The target is a DUF4430 domain-containing protein from a Hadesarchaea archaeon: MIVAIAAAAAYQLGYTFGATEQIAGSVSICIIDIGTEENTVLKDENVKISEKTSVFKMLQRIADVEYQEYPGVGVYVTSIDNKAATESKWWIYQVNGVYPNVAADKYIVTDGDNIVWKYTSEWPTF

The starting antibody Fv, numbered sequentially along each chain, is: VH: QVQLVQSGAEVKKPGSSVKVSCKASGYNFAYYYLNWVRQAPGQGLEWMGRVLAYYGIADYAEKFKKRVTITADKSTSTAYMELSSLRSEDTAVYYCARFFDVKTGKGYWGQGTLVTVSS VL: EIVLTQSPDFQSVTPKEKVTITCSANSAVDEMYWYQQKPDQSPKLWVHGTSNLASGVPSRFSGSGSGTDFTLTINSLEAEDAATYYCHHQRIPTATFGGGTKVEIK

Predicted complex (target, then binder):
């Protein structure tokens, strides 16, 4: 009780302790090549999380990732394991069946998230 | 039917800027890259950059990145290429293009915009 | 940054003869595109994915290659094939064109 009040008071006075937020859990990450006739699962892994982290950082743990930074937007993934994005086939990601409207470095994962990276020639229909 | 329709020819003085427009129709403009390519008289094709309106991102060829701004307006399905600090060697036809549509097997090009830079 | 070098710059070829155009990349690429351009016209996509003919392209054309070396071939040259041909490679965040090969009827 007393410790919690003291920490809140320090925060309200503008003090920070500079600590990384600790979380425990795991996410699933699936990397899929979307074909015209069939899809190919390239990787499918469960990955532990022990601190606040993004979809982008989780991908970097399991694959060789190339990317481009765009100021004001975030990172755009340009290659996963030497499969390079082009104008005709590119990487998009999905979390729990939904395509986020933020860059992968801006999406903070939570325990139990199902992440799917798709190498695709088609945009999802909404 | 996909169309890319560009703004008209321009005559410019050295040191000025030009802004060429490209209005797209017949496809979902925001979802696909629109490229800018130029061709000086008697010369080859030269990629300048592109824009993807969905993410609001643009890529630039190294040669042009300090002088070119490429933008898009989703509400009008129109892309813009602005080239500043014009020189006589910037005299060229400027094209907008969607290089390859995997569904149709086609590329789509605007009609070209002649920009003449002369004193 | 990928640089594409086409060879030759120019060919004058007897009708019905074979035309071979090469495109060399300064580092390995996974696929190549080809464009045809006639005077005073916009370029037209001719080959995509190294070997796939674009819509409406005659079967006398073929594309091939891998790694750094790619080829556009006209099996038996026709008069309407006189044009300039450009190889093209695209990646995110860059794209590029070769210098072009002008093909004329002798």
């Amino acid at each position: 009780m007393i410790v919690a009040i003291a920490a809140a008071a320090a925060y309200q006075l503008g003090y920070t302790f500079g600590a990384t937020e600790q979380i425990a859990g795991s996410v699933s990450i699936c990397i899929i090549d979307i074909g015209t006739e069939e899809n190919t699962v390239l990787k499918d892994e469960n990955v532990k999380i022990s601190e606040k982290t993004s979809v982008f950082k989780m991908l970097q743990r399991i694959a060789d990732v190339e990317y481009q930074e765009y100021p004001g937007v975030g990172v755009y993934v340009t290659s996963i394991d030497n499969k390079a994005a082009t104008e005709s086939k590119w990487w998009i990601y999905q979390v729990n069946g939904v395509y986020p409207n933020v860059a992968a470095d801006k999406y903070i994962v939570t325990d139990g998230d199902n992440i799917v990276w798709k190498y695709t020639s088609e945009w999802p229909t909404f | 039917q996909v169309q890319l329709v560009q703004s008209g020819a321009e005559v410019k003085k050295p040191g000025s800027s030009v802004k060429v427009s490209c209005k797209a129709s017949g496809y979902n403009f925001a979802y696909y890259y629109l490229n800018w390519v130029r061709q000086a008289p008697g010369q080859g094709l030269e990629w300048m950059g592109r824009v993807l309106a969905y993410y609001g991102i643009a890529d630039y060829a190294e040669k042009f990145k300090k002088r070119v701004t490429i933008t898009a307006d989703k509400s009008t399905s129109t892309a813009y290429m602005e080239l500043s600090s014009l020189r006589s060697e910037d005299t060229a036809v400027y094209y907008c293009a969607r290089f390859f549509d995997v569904k149709t097997g086609k590329g789509y090009w605007g009609q070209g915009t002649l920009v003449t830079v002369s004193s | 940054e990928i640089v594409l070098t086409q060879s030759p710059d120019f060919q004058s070829v007897t009708p019905k003869e074979k035309v071979t155009i090469t495109c060399s990349a300064n580092s390995a690429v996974d696929e190549m595109y080809w464009y045809q351009q006639k005077p005073d016209q916009s370029p037209k996509l001719w080959v995509h994915g190294t070997s796939n003919l674009a819509s409406g392209v005659p079967s006398r054309f073929s594309g091939s290659g891998s790694g750094t070396d790619f080829t556009l071939t006209i099996n038996s040259l026709e008069a309407e094939d006189a044009a300039t041909y450009y190889c093209h490679h695209q990646r995110i965040p860059t794209a590029t064109f070769g210098g072009g090969t002008k093909v004329e009827i002798k």

All structures and binding effects here are predicted, not measured.

## Design 1: heavy-chain N35R and I57M

Do heavy-chain N35R and I57M hurt predicted binding? Yes, badly. At the start, Asn35 in CDR-H1 hydrogen-bonds to target Glu87, and Ile57 in CDR-H2 rests against target Tyr70 and Val73. The variant has no reliable pose, so its contacts are unknown, and neither replacement can be blamed alone. The starting design remains the running best.

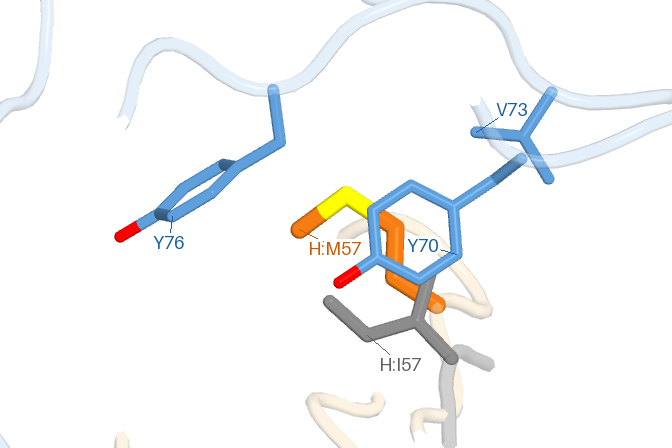
Heavy-chain I57M is shown with the old side chain gray, the new one orange, and target Tyr70, Val73 and Tyr76 blue. Dashes in these pictures mark polar contacts in a single prediction; a bond that most other predictions lack is treated as absent in the text.

## Design 2: light-chain P93H

Does light-chain P93H compromise predicted binding relative to the running best? Yes, severely. Pro93 in CDR-L3 lies against target Gln68, and with histidine the complex cannot be modelled confidently. Proline restricts the backbone, so losing it may unsettle the loop.

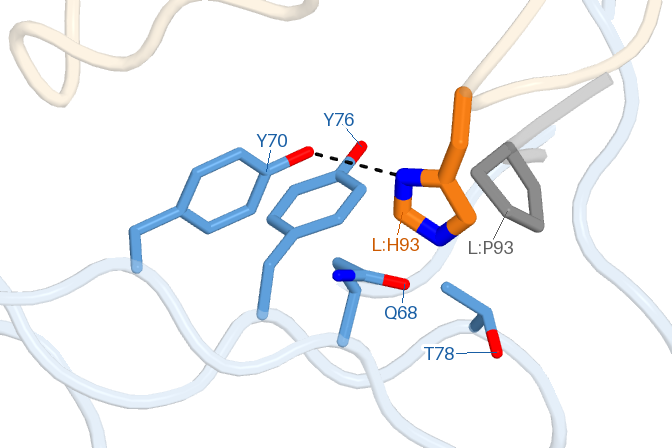
Light-chain P93H is shown with target Gln68, Tyr70, Tyr76 and Thr78.

## Design 3: light-chain P93T

Does light-chain P93T strengthen or weaken the modelled complex? It weakens it greatly, again leaving no trustworthy pose. Threonine is smaller than histidine yet also fails, which suggests that the trouble is the missing proline ring beside target Gln68, more than bulk.

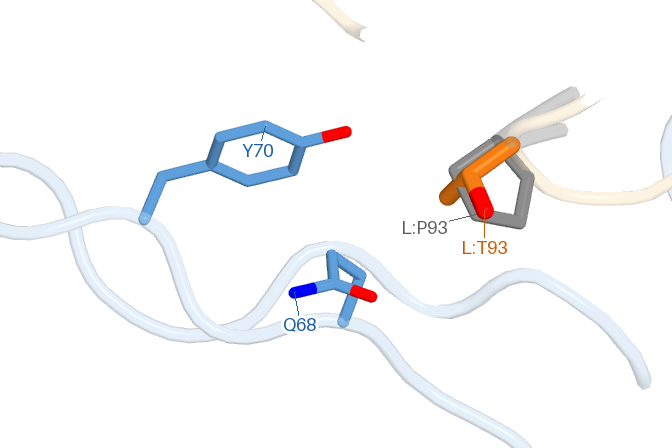
Light-chain P93T is shown with target Gln68 and Tyr70.

## Design 4: heavy-chain D59E

Is heavy-chain D59E likely to make the binder stickier? No, it is predicted to be far less sticky. Asp59 in CDR-H2 touches and hydrogen-bonds to target Tyr70. Glutamate keeps the charge, but its extra methylene may misplace the carboxylate, although no dependable structure emerges to confirm this.

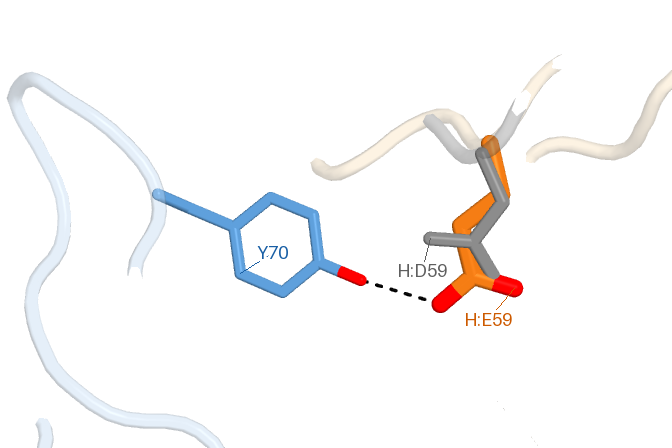
Heavy-chain D59E is shown with target Tyr70.

## Design 5: heavy-chain Y55G

Does heavy-chain Y55G improve predicted binding? No, it makes it much worse. Tyr55 in CDR-H2 leans on target Tyr76 and Trp123, and with glycine the binder's placement becomes uncertain. Removing an aromatic surface and loosening the backbone could both contribute.

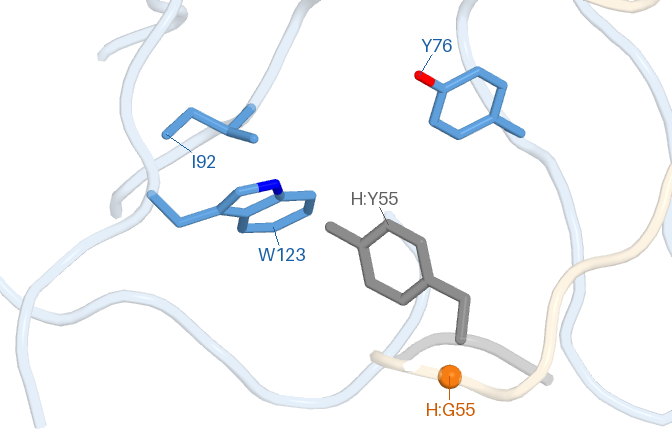
Heavy-chain Y55G is shown with target Tyr76, Ile92 and Trp123.

## Design 6: heavy-chain Y33V and Y55G

Does pairing heavy-chain Y33V with Y55G hurt computed binding? Yes, heavily. Tyr33 in CDR-H1 originally sits against target Glu87, and no convincing pose remains once both tyrosines are gone. Because Y55G is so damaging alone, this says little about valine.

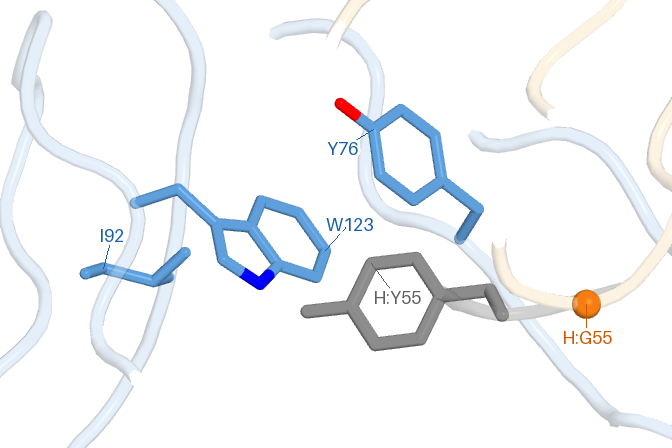
Heavy-chain Y55G, one of the pair, is shown with target Tyr76, Ile92 and Trp123.

## Design 7: heavy-chain Y33F

Does heavy-chain Y33F compromise predicted binding? No, it is an improvement and becomes the running best. Without its hydroxyl, the ring leaves target Glu87 and just grazes target Tyr76. Glu87 also loses its hydrogen bond to heavy-chain Asn35 and its salt bridge to heavy-chain Arg50.

In exchange, heavy-chain Tyr32 meets target Trp90, while heavy-chain Tyr54 touches target Asn101 and hydrogen-bonds to the backbone of target Pro100. The gain seems to come from this wider rearrangement, since phenylalanine itself makes so little contact.

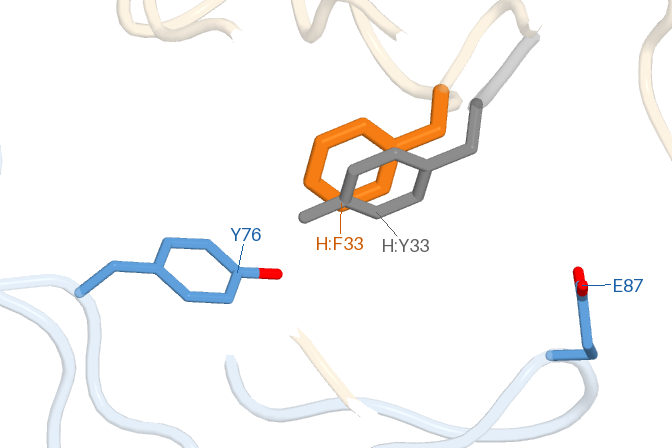
Heavy-chain Y33F is shown with target Tyr76 and Glu87.

## Design 8: heavy-chain F33L

Does heavy-chain F33L strengthen or weaken the predicted complex? It weakens it sharply, so Phe33 stays. Leucine settles against target Glu87, as tyrosine does. Heavy-chain Tyr55 regains target Trp123, but heavy-chain Tyr54 loses target Pro100 and Asn101, and heavy-chain Val102 loses target Ser121. Hydrophobicity alone is apparently insufficient, and the favored arrangement may need a flat ring without a hydroxyl.

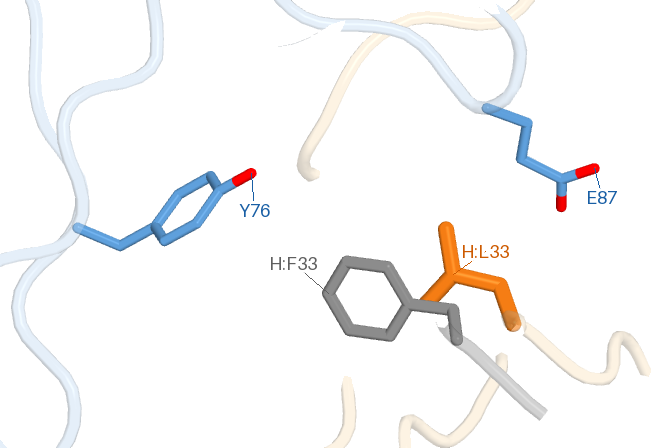
Heavy-chain F33L is shown with target Tyr76 and Glu87.

## Design 9: heavy-chain Y31E

Is heavy-chain Y31E likely to make the binder stickier? No, predicted binding is about unchanged, and the replacement is not kept. Both residues at this CDR-H1 position lie against target Trp123 and form a backbone hydrogen bond with it, which may explain the tolerance. Heavy-chain Tyr54 loses its hydrogen bond to target Pro100 at no evident net cost.

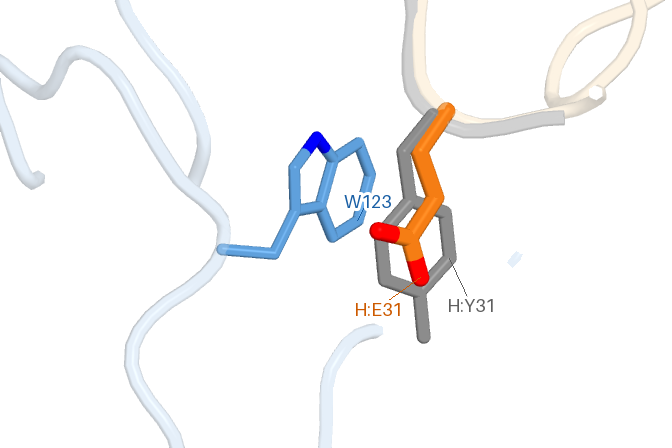
Heavy-chain Y31E is shown with target Trp123.

## Design 10: heavy-chain A58R

Does heavy-chain A58R improve computed binding? No, it is roughly neutral, and Ala58 stays. Alanine and arginine both only brush target Tyr70, so this CDR-H2 side chain probably points away from the interface. Neighboring heavy-chain Ile57 loses contact with target Val73, with little apparent effect.

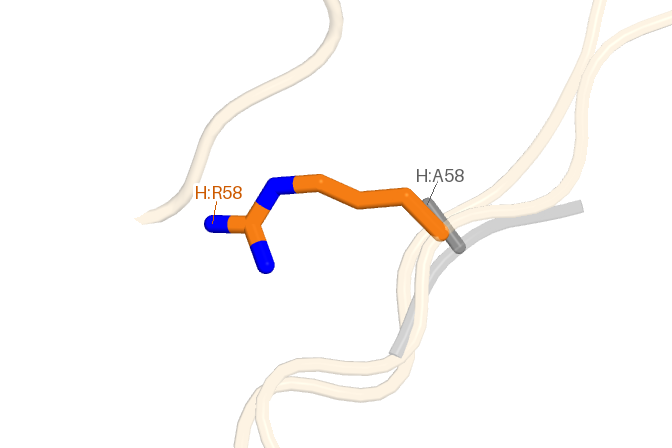
Heavy-chain A58R is shown with no target residue near enough to draw.

## Design 11: heavy-chain Y31N and light-chain R91K

Do heavy-chain Y31N and light-chain R91K hurt predicted binding? No, they help, and both enter the running best. Asn31 preserves the packing and backbone hydrogen bond with target Trp123. In CDR-L3, Arg91 has by now formed a salt bridge with target Glu66, which Lys91 hardly reaches. These contacts do not explain the gain, and neither replacement can take the credit alone.

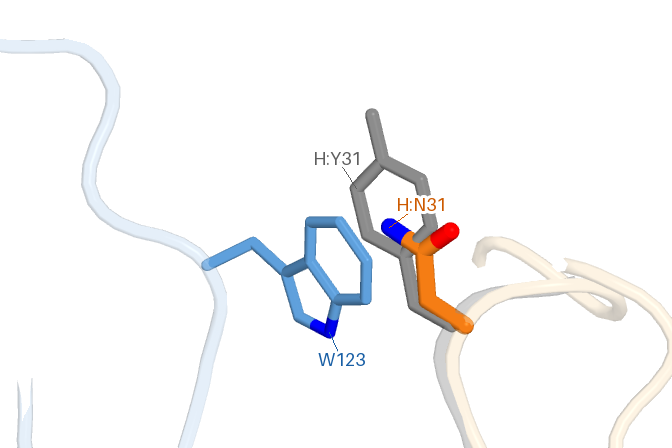
Heavy-chain Y31N is shown with target Trp123.

## Design 12: heavy-chain Y55W

Does heavy-chain Y55W compromise predicted binding relative to the running best? Yes, so Tyr55 stays. Tryptophan keeps tyrosine's current contacts with target Tyr76, Asn101 and Val102, and adds target Ala103. However, heavy-chain Tyr54 loses target Asn101 and its hydrogen bond to the backbone of target Tyr99, while heavy-chain Tyr32 loses target Glu122. The larger ring may gain its contact by displacing its neighbors.

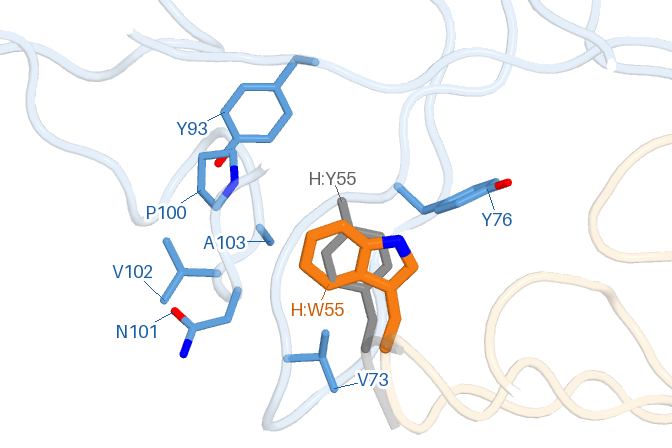
Heavy-chain Y55W is shown with target residues including Tyr76, Asn101, Val102 and Ala103.

## Design 13: light-chain Q90S

Does light-chain Q90S strengthen or weaken the modelled complex? It strengthens it, giving a new running best. Serine, like glutamine, touches target Glu87 from CDR-L3, and heavy-chain Val102 now reaches target Ser88. A smaller polar side chain may let this target loop nestle more closely between the two chains.

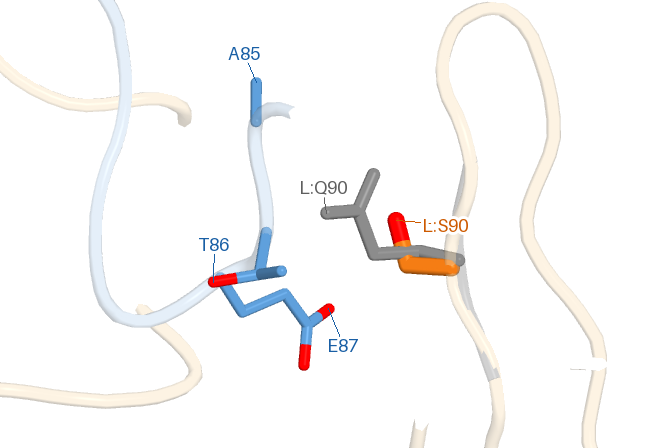
Light-chain Q90S is shown with target Ala85, Thr86 and Glu87.

## Design 14: heavy-chain Y55W and G56A

Are heavy-chain Y55W and G56A likely to make the binder stickier? No, it is expected to be less sticky, and neither is kept. Trp55 again adds target Ala103, while heavy-chain Tyr54 loses its packing against target Pro100 and Asn101. Ala56, like glycine, only skims target Val73. The pattern resembles Y55W alone, again suggesting crowding.

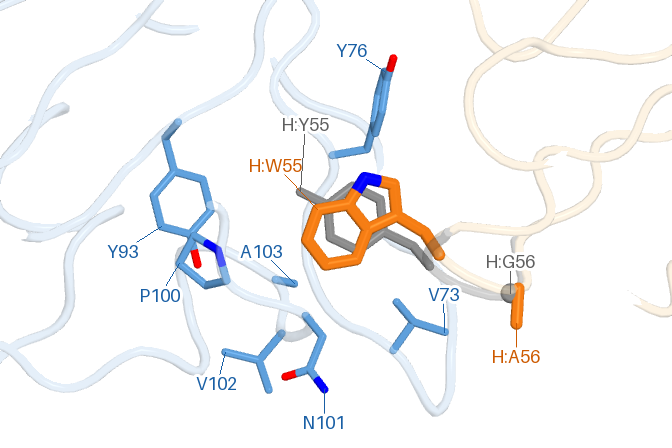
Heavy-chain Y55W and G56A are shown with target residues including Val73, Pro100, Asn101 and Ala103.

## Design 15: heavy-chain A58T

Does heavy-chain A58T improve predicted binding? No, it makes little difference, and the running best stands. Threonine, like alanine and arginine, makes only glancing contact with target Tyr70, consistent with a peripheral position.

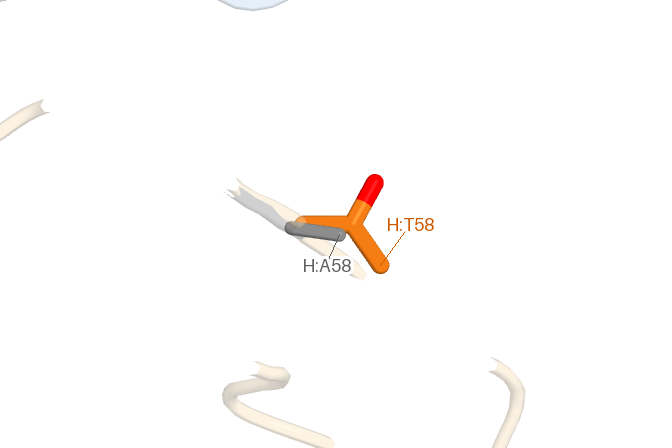
Heavy-chain A58T is shown with no target residue near enough to draw.

## What the predictions favor

Design 13 is the overall best, with far better predicted binding than the start. It carries heavy-chain Y31N and Y33F and light-chain Q90S and R91K: VH: QVQLVQSGAEVKKPGSSVKVSCKASGYNFANYFLNWVRQAPGQGLEWMGRVLAYYGIADYAEKFKKRVTITADKSTSTAYMELSSLRSEDTAVYYCARFFDVKTGKGYWGQGTLVTVSS VL: EIVLTQSPDFQSVTPKEKVTITCSANSAVDEMYWYQQKPDQSPKLWVHGTSNLASGVPSRFSGSGSGTDFTLTINSLEAEDAATYYCHHSKIPTATFGGGTKVEIK

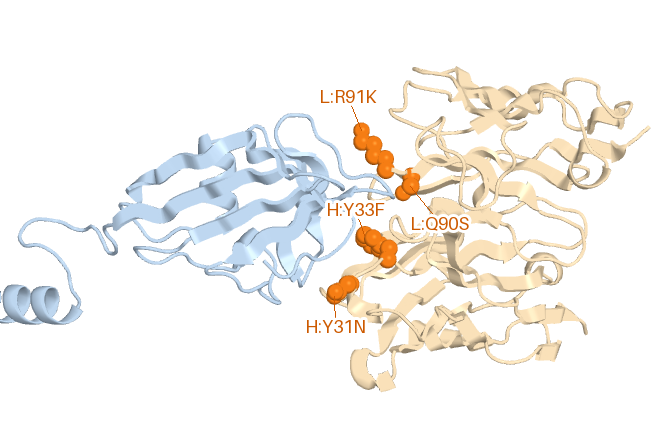
The final complex is shown with the target pale blue, the binder pale orange and the changed side chains as orange spheres.

The predictions favor a heavy-chain CDR-H2 that fits the target's tyrosines and the loop from Tyr99 to Val102. Heavy-chain Tyr54 hydrogen-bonds to that loop's backbone, Tyr55 and Ile57 cover target Tyr76, and the short acid Asp59 bonds to target Tyr70. In CDR-H1, phenylalanine is preferred at heavy-chain position 33, while position 31 holds target Trp123 with varied side chains.

Target Glu87 is surrounded by heavy-chain Phe99 and light-chain Tyr33, His88 and Ser90, with the small serine preferred to glutamine. Light-chain Ile92 and the rigid Pro93 supply nonpolar contact with target Gln68, and heavy-chain Lys103 pairs with target Glu122.

The predictions argue against replacing light-chain Pro93 and, in the heavy chain, against lengthening Asp59, placing leucine at 33, using glycine or tryptophan at 55, or combining N35R with I57M. Heavy-chain position 58 accepts both replacements tried but gains from neither.